The target was the quinol monooxygenase YgiN from Alphaproteobacteria, with the sequence: MYAVCVKFEIAAGQMAAFLPLVRTNAAASVRDEVGCHRFDVLTDATKPGQVFLYELYDDCAAFDVHLTTPHFHVFDDATNAMIVGKHLDLWDTVTP

The starting binder was a nanobody (VHH), with the sequence: EVQLVESGGGLVQAGGSLRLSCVASGITNMDLGMAWYRQPPGNERDWVATIAGEATNYADSVKGRFTVSRDNAKNTLYLQMNSLEPEDTATYYCWDHYSRIWGQGTLVTVSS

Predicted structure:
Amino acid sequence: MYAVCVKFEIAAGQMAAFLPLVRTNAAASVRDEVGCHRFDVLTDATKPGQVFLYELYDDCAAFDVHLTTPHFHVFDDATNAMIVGKHLDLWDTVTP
Amino acid sequence: EVQLVESGGGLVQAGGSLRLSCVASGITNMDLGMAWYRQPPGNERDWVATIAGEATNYADSVKGRFTVSRDNAKNTLYLQMNSLEPEDTATYYCWDHYSRIWGQGTLVTVSS
Repeated sequence: MYAVCVKFEIAAGQMAAFLPLVRTNAAASVRDEVGCHRFDVLTDATKPGQVFLYELYDDCAAFDVHLTTPHFHVFDDATNAMIVGKHLDLWDTVTP
Repeated sequence: EVQLVESGGGLVQAGGSLRLSCVASGITNMDLGMAWYRQPPGNERDWVATIAGEATNYADSVKGRFTVSRDNAKNTLYLQMNSLEPEDTATYYCWDHYSRIWGQGTLVTVSS
């Protein structure tokens, strides 16, 4: 399996708008993408303005398909102005 | 620093074709998703097409008429637009998902 870890820093006052959008994208990814097995949205009260995504795909090609989906583009377009930092960390091997 | 420069826009008659180019500088990994968007006059920006790795996808309104491609050796994203319609009139922007950078846009006008 292929793991994608994303850390977002969200602009002040934008968390309430951001979270429904990322949760909608997460649900659509697991529902509609045969190659997406998991899409967790993580928050922590001691880390205000931070959102962490843990995503599992069949392989790198399945993640490429995710990046082409309509639900991803709706999310990406709606949230671009809310994001002040983004870090992407990719892992090609997952041992359960 | 990432910069994206679009070109290839212009005036074309309905049924015609254009090829747009987007030259990226400062980015060395175009595989992590690049897209074309368009903003029709007086309207919201709409997604058009995306390429990531070998995967491509298109908005329903352009499927079968537009083709997105890239040349990694030239750091260039392309949009081949065929069978153009007046509704395709817009400023076309390229977008790099990884760096979250927009280009300046290139205007396409399709006359009837």

The site comprised a helical region of the target, from Phe63 to Asn80, and the adjoining loop and strand, from Ile83 to Leu90. The binder's CDR2 and framework Trp47 met the helical region, CDR1 reached target Leu88, and CDR3 spanned helix and strand. Residues are numbered sequentially along each chain, not by an antibody scheme.

All structures and effects on binding were predicted by computation, and none was measured. Each candidate carried one replacement in the binder and was compared with the reference, the best design up to that point.

## Candidate 1: L32M

The CDR1 replacement L32M was predicted to diminish binding. Leu32 had rested against target Leu88, and the longer methionine also reached target Phe63 and Leu90, but binder Trp95 lost its packing against target Asp76. That loss, or the cost of ordering a more flexible side chain, may have outweighed the added hydrophobic contact.

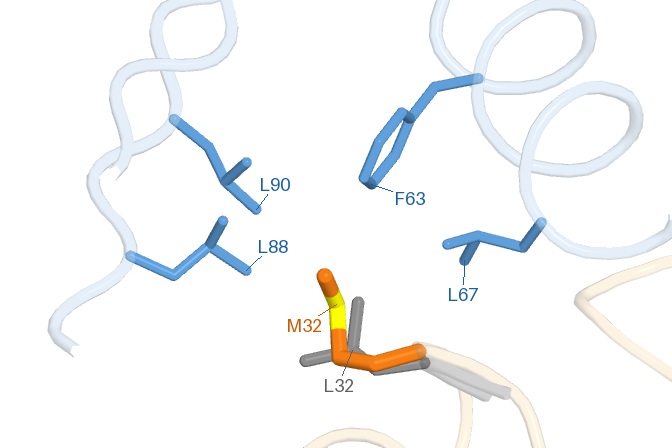
L32M is shown with the old side chain in gray, the new one in orange, and target Phe63, Leu67, Leu88 and Leu90 in blue. In every panel, a dashed line is a polar contact in that particular model; the text goes by what most predictions agree on, which may be fewer bonds.

## Candidate 2: T56P

With T56P in CDR2, computed binding went down sharply. Thr56 had only grazed target Thr68, yet the proline variant could not be placed reliably on the target. Proline restricts the backbone and removes an amide hydrogen, so it may have displaced its contacting neighbors, binder Ala55 and Asn57.

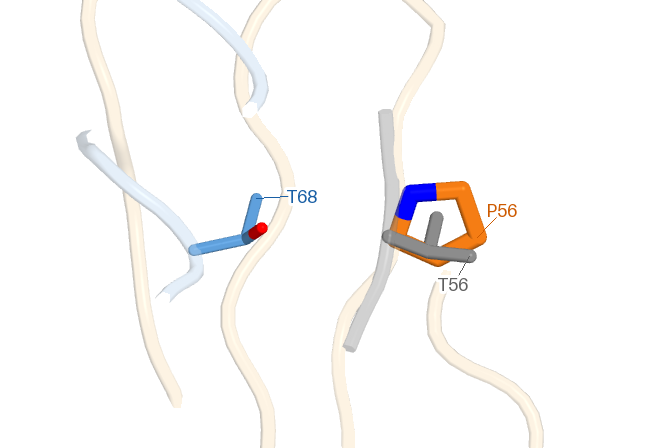
T56P is overlaid on the reference pose, beside target Thr68.

## Candidate 3: N57L

N57L, also in CDR2, was computed to be highly unfavorable. Asn57 had lain against target Thr68 and hydrogen-bonded to its backbone, whereas leucine yielded no dependable binding geometry. Although similar in size, its side chain cannot form that bond, which probably contributed to the loss.

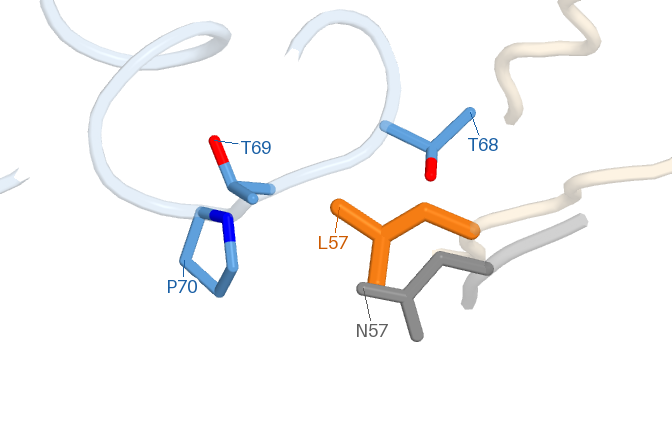
N57L is shown with target Thr68, Thr69 and Pro70.

## Candidate 4: G33N

The modelled interface deteriorated severely with G33N in CDR1. Gly33 had made marginal contact with target Leu67, and the asparagine variant had no well-defined position on the target. A side chain here may have crowded the interface or disturbed a backbone conformation suited to glycine.

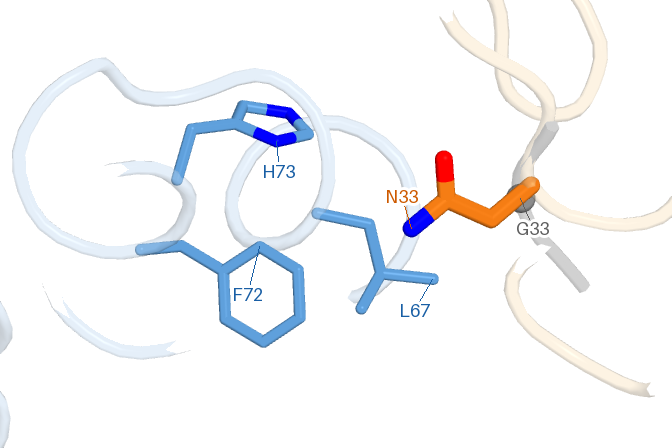
G33N appears alongside target Leu67, Phe72 and His73.

## Candidate 5: A35Q

At the end of CDR1, A35Q was predicted to destabilize the complex. Ala35 had no persistent target contact, and the variant's placement was uncertain, so the contacts did not explain the result. The larger glutamine may have disturbed nearby binder side chains.

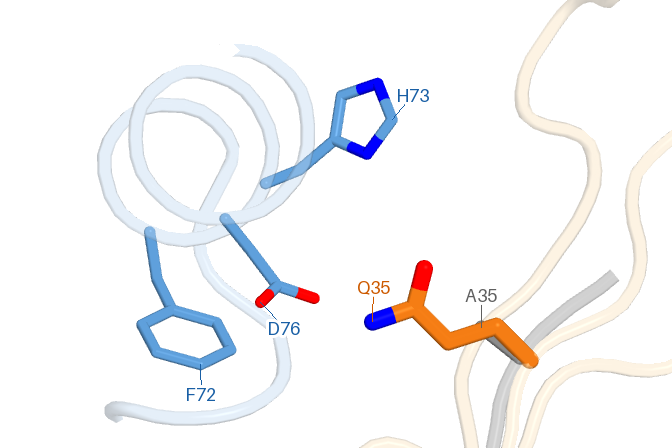
A35Q is drawn with target Phe72, His73 and Asp76.

## Candidate 6: T50Y

Computed binding went down steeply with T50Y in CDR2. Thr50 had fitted against target Thr68 and His73 and hydrogen-bonded to the histidine. No reliable arrangement emerged with tyrosine, whose ring was probably too bulky and would carry its hydroxyl much farther from the backbone.

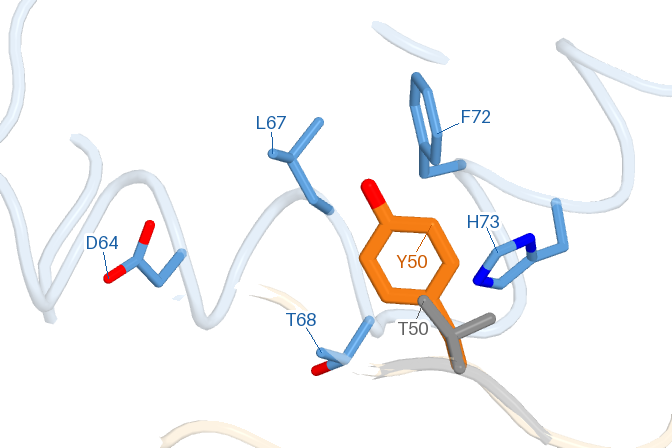
T50Y is superimposed on the reference pose, with target Asp64, Leu67, Thr68, Phe72 and His73.

## Candidate 7: G53F

G53F was predicted to diminish binding greatly. Gly53, in the CDR2 loop, had only brushed target Asp64, and the variant lacked a trustworthy binding orientation. A large nonpolar ring is a poor partner for a carboxylate, and losing glycine may also have strained the loop.

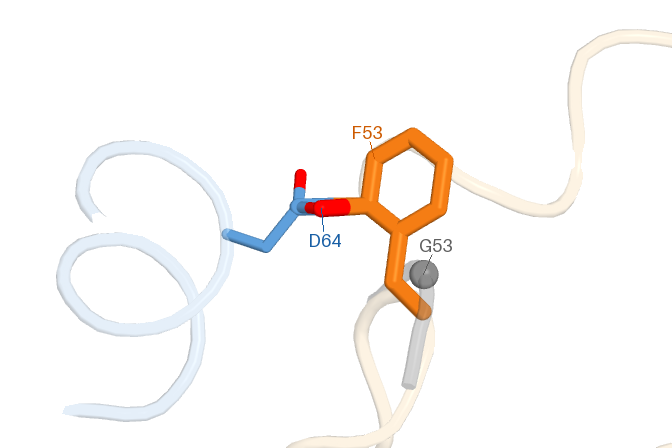
G53F is shown near target Asp64.

## Candidate 8: A52R

The CDR2 replacement A52R was computed to be strongly unfavorable. Ala52 had nestled against target Asp64 and Leu67. Arginine could in principle pair with the aspartate, but no convincing complex was obtained, suggesting that fit mattered more here than complementary charge.

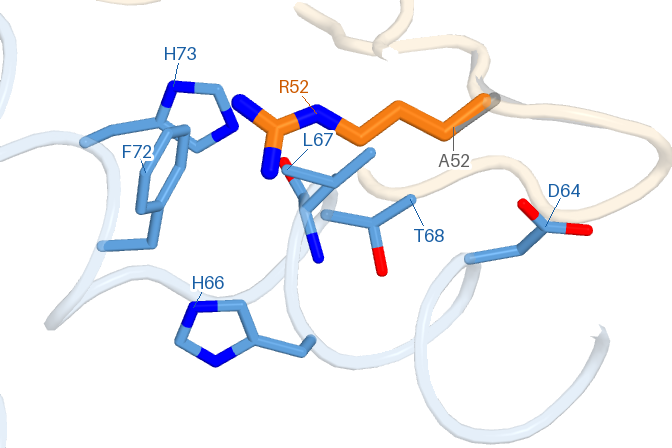
A52R is laid onto the reference pose, with target Asp64, His66, Leu67, Thr68, Phe72 and His73.

## Candidate 9: T56S

T56S left computed binding essentially unchanged and was not adopted. Serine made the same glancing contact with target Thr68 as threonine had. The methyl group thus seemed dispensable, consistent with a backbone explanation for the earlier proline result.

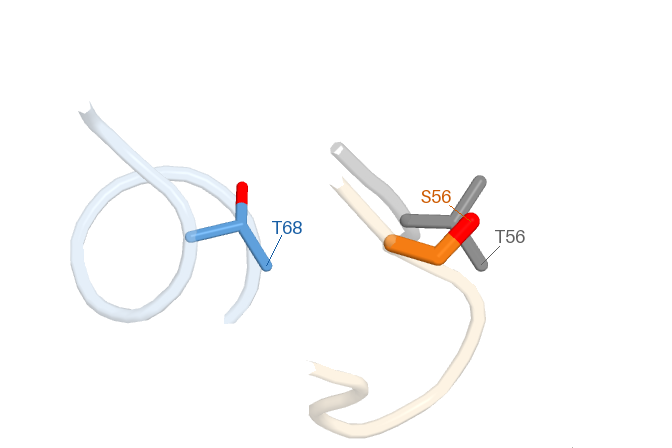
T56S is shown beside target Thr68.

## Candidate 10: D31S

In CDR1, D31S was computed to be about neutral, and the reference kept Asp31. Both side chains merely skimmed target Asp64. Removing a negative charge near another might have relieved repulsion, but the two residues apparently interacted too little for this to matter.

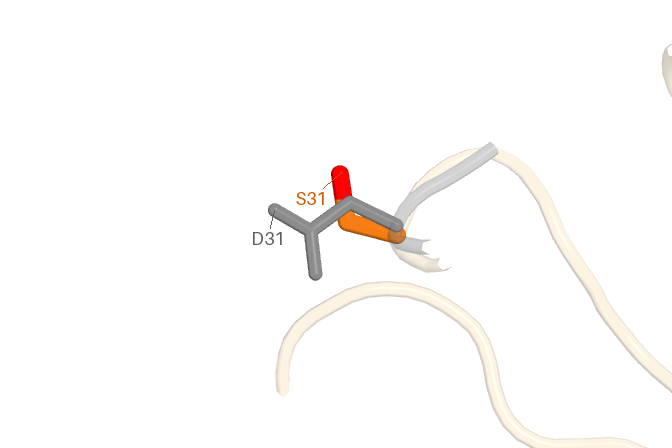
D31S is shown with no target residue close enough to be drawn.

## Candidate 11: N57T

N57T was predicted to destabilize the complex severely. The asparagine's packing and hydrogen bond at target Thr68 gave way to an uncertain placement of the binder. Threonine is polar but shorter and branched near the backbone; together with the leucine result, this suggested that the position needed both the reach and the polarity of the amide.

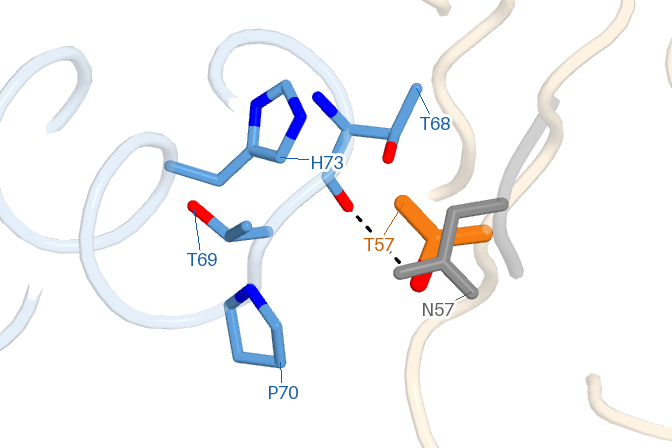
N57T appears with target Thr68, Thr69, Pro70 and His73.

## Candidate 12: T50N

With T50N, the modelled interface deteriorated drastically. Threonine had engaged target Thr68 and His73, whereas the asparagine variant could not be positioned with confidence. Since tyrosine and asparagine can both form hydrogen bonds, threonine's compact shape and hydroxyl placement probably counted for more than polarity alone.

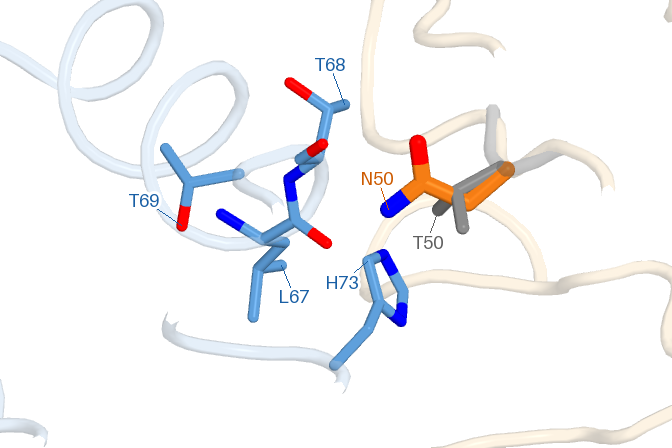
T50N is overlaid on the reference pose, with target Leu67, Thr68, Thr69 and His73.

## Candidate 13: Y98L

The CDR3 replacement Y98L was predicted to boost binding, and this candidate became the reference. Leucine lay against target Leu88, as tyrosine had. With the partner unchanged, the gain may have come from a better fit between two aliphatic side chains than the larger phenol ring allowed.

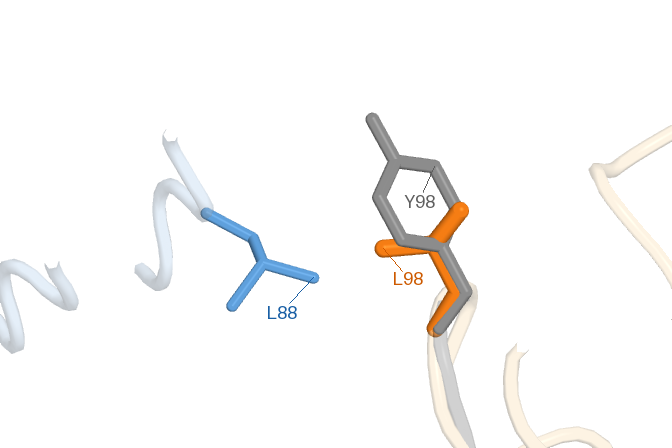
Y98L is shown next to target Leu88.

## Candidate 14: M34I

Computed binding went up with M34I in CDR1, which joined Leu98 in the reference. Neither methionine nor isoleucine touched the target consistently, so direct contacts offered no explanation. This position usually points into the nanobody core, where the less flexible isoleucine may have steadied the loop.

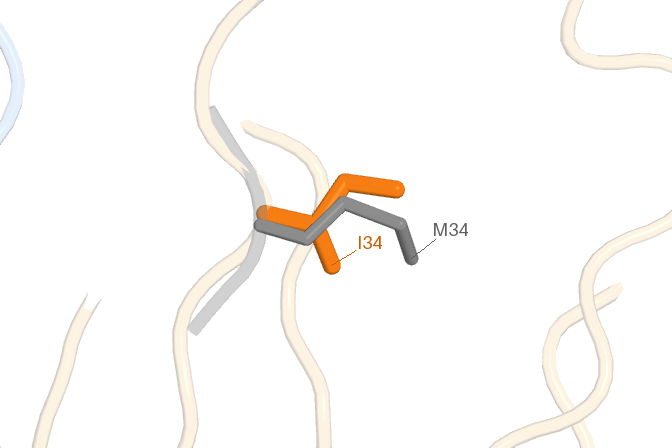
M34I is shown alone, as no target residue lies near enough to be drawn.

## Candidate 15: L98I

L98I made no appreciable difference to computed binding, so Leu98 stayed. Isoleucine preserved the contact with target Leu88, suggesting that either branched aliphatic side chain suited this surface. Binder Arg100 gained a hydrogen bond to the backbone of target Asn80, without evident net benefit.

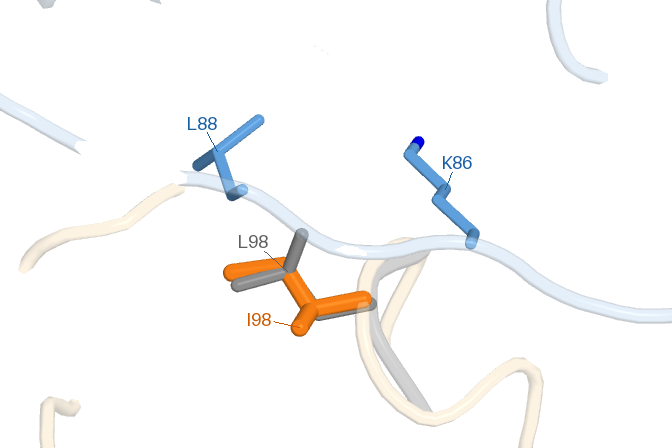
L98I is drawn with target Lys86 and Leu88.

## Candidate 16: A52H

A52H was predicted to diminish binding sharply. Where alanine had sat against target Asp64 and Leu67, histidine produced no credible bound arrangement. Its resemblance in outcome to the chemically different arginine supported the inference that there was little room beyond a methyl group.

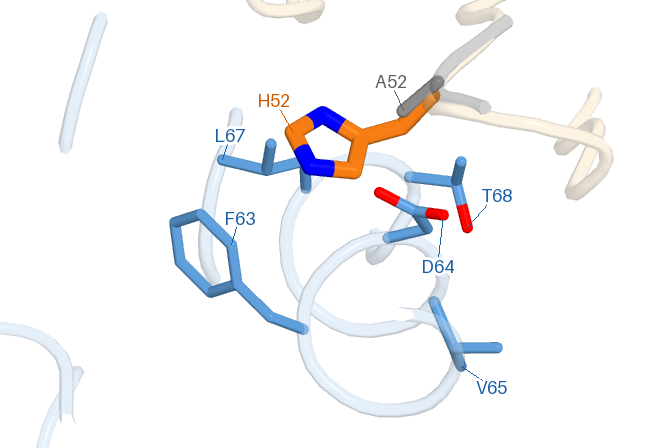
A52H is superimposed on the reference pose, with target Phe63, Asp64, Val65, Leu67 and Thr68.

## Candidate 17: G33Q

G33Q was computed to be very unfavorable. Glutamine packed against target Leu67, which glycine had scarcely reached, and binder Arg100 gained hydrogen bonds to the side chain and backbone of target Asn80. These additions did not account for the decline. As with asparagine, crowding or backbone strain may have been responsible.

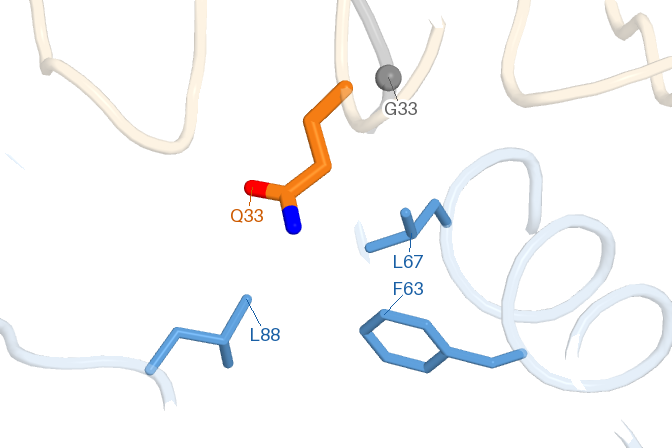
G33Q appears with target Phe63, Leu67 and Leu88.

## Candidate 18: L98P

The modelled interface deteriorated greatly with L98P. Proline did not maintain leucine's contact with target Leu88, and binder Trp47 lost its hydrogen bond to target His73. The short, cyclic side chain may have both withdrawn hydrophobic surface and reshaped CDR3, shifting the binder on the site.

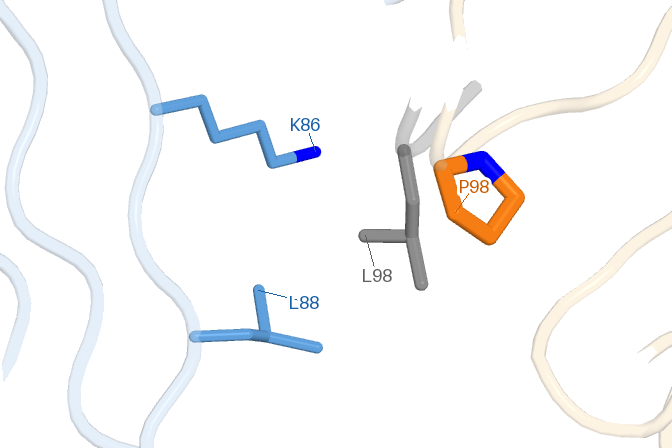
L98P is shown with target Lys86 and Leu88.

## The resulting design and the target's preferences

The best design overall carried Y98L and M34I, with the sequence: EVQLVESGGGLVQAGGSLRLSCVASGITNMDLGIAWYRQPPGNERDWVATIAGEATNYADSVKGRFTVSRDNAKNTLYLQMNSLEPEDTATYYCWDHLSRIWGQGTLVTVSS

Its computed binding was far better than that of the starting nanobody, although the interface was predicted with only moderate confidence.

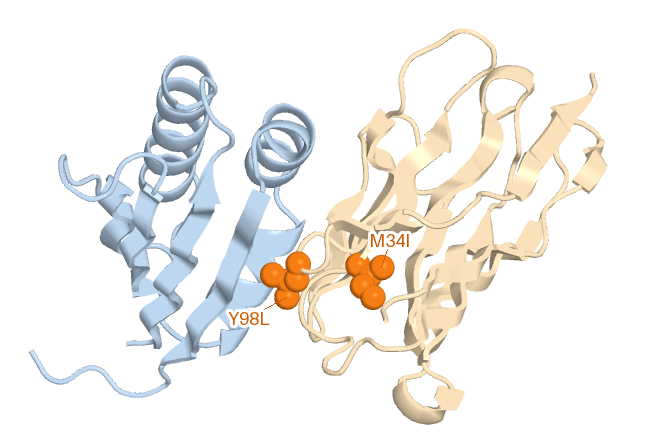
The whole final complex is shown with the target in pale blue, the binder in pale orange, and the side chains introduced by M34I and Y98L as orange spheres.

In this model, binder Trp47 and Thr50 packed against and hydrogen-bonded to target His73, while binder Asn57 bonded to the backbone of target Thr68. Binder Ala52 and Ala55 both met target Asp64, reaching target Leu67 and Val65 respectively. In CDR3, Trp95 hydrogen-bonded to target Asp76 and lay against target Asn80, and His97 contacted target Phe72 and bonded to target Lys86. Binder Leu98 covered target Leu88, and binder Arg100 rested on target Ile83 and bonded to its backbone. Binder positions 47, 55, 95, 97 and 100 were never varied, so their importance was inferred from contacts alone.

The predictions favored a binder with compact residues facing the helical region: glycine at 33 and 53, alanine at 35 and 52, and the particular hydrogen-bonding shapes of threonine at 50 and asparagine at 57. Against target Leu88, they favored leucine or isoleucine at binder position 98 and leucine over methionine at 32. Away from direct contact, isoleucine was preferred to methionine at 34, while the peripheral positions 31 and 56 tolerated serine. They argued against proline at 56 or 98 and against enlarging the small residues facing the helices, and they gave no support to lengthening a side chain simply to add contacts.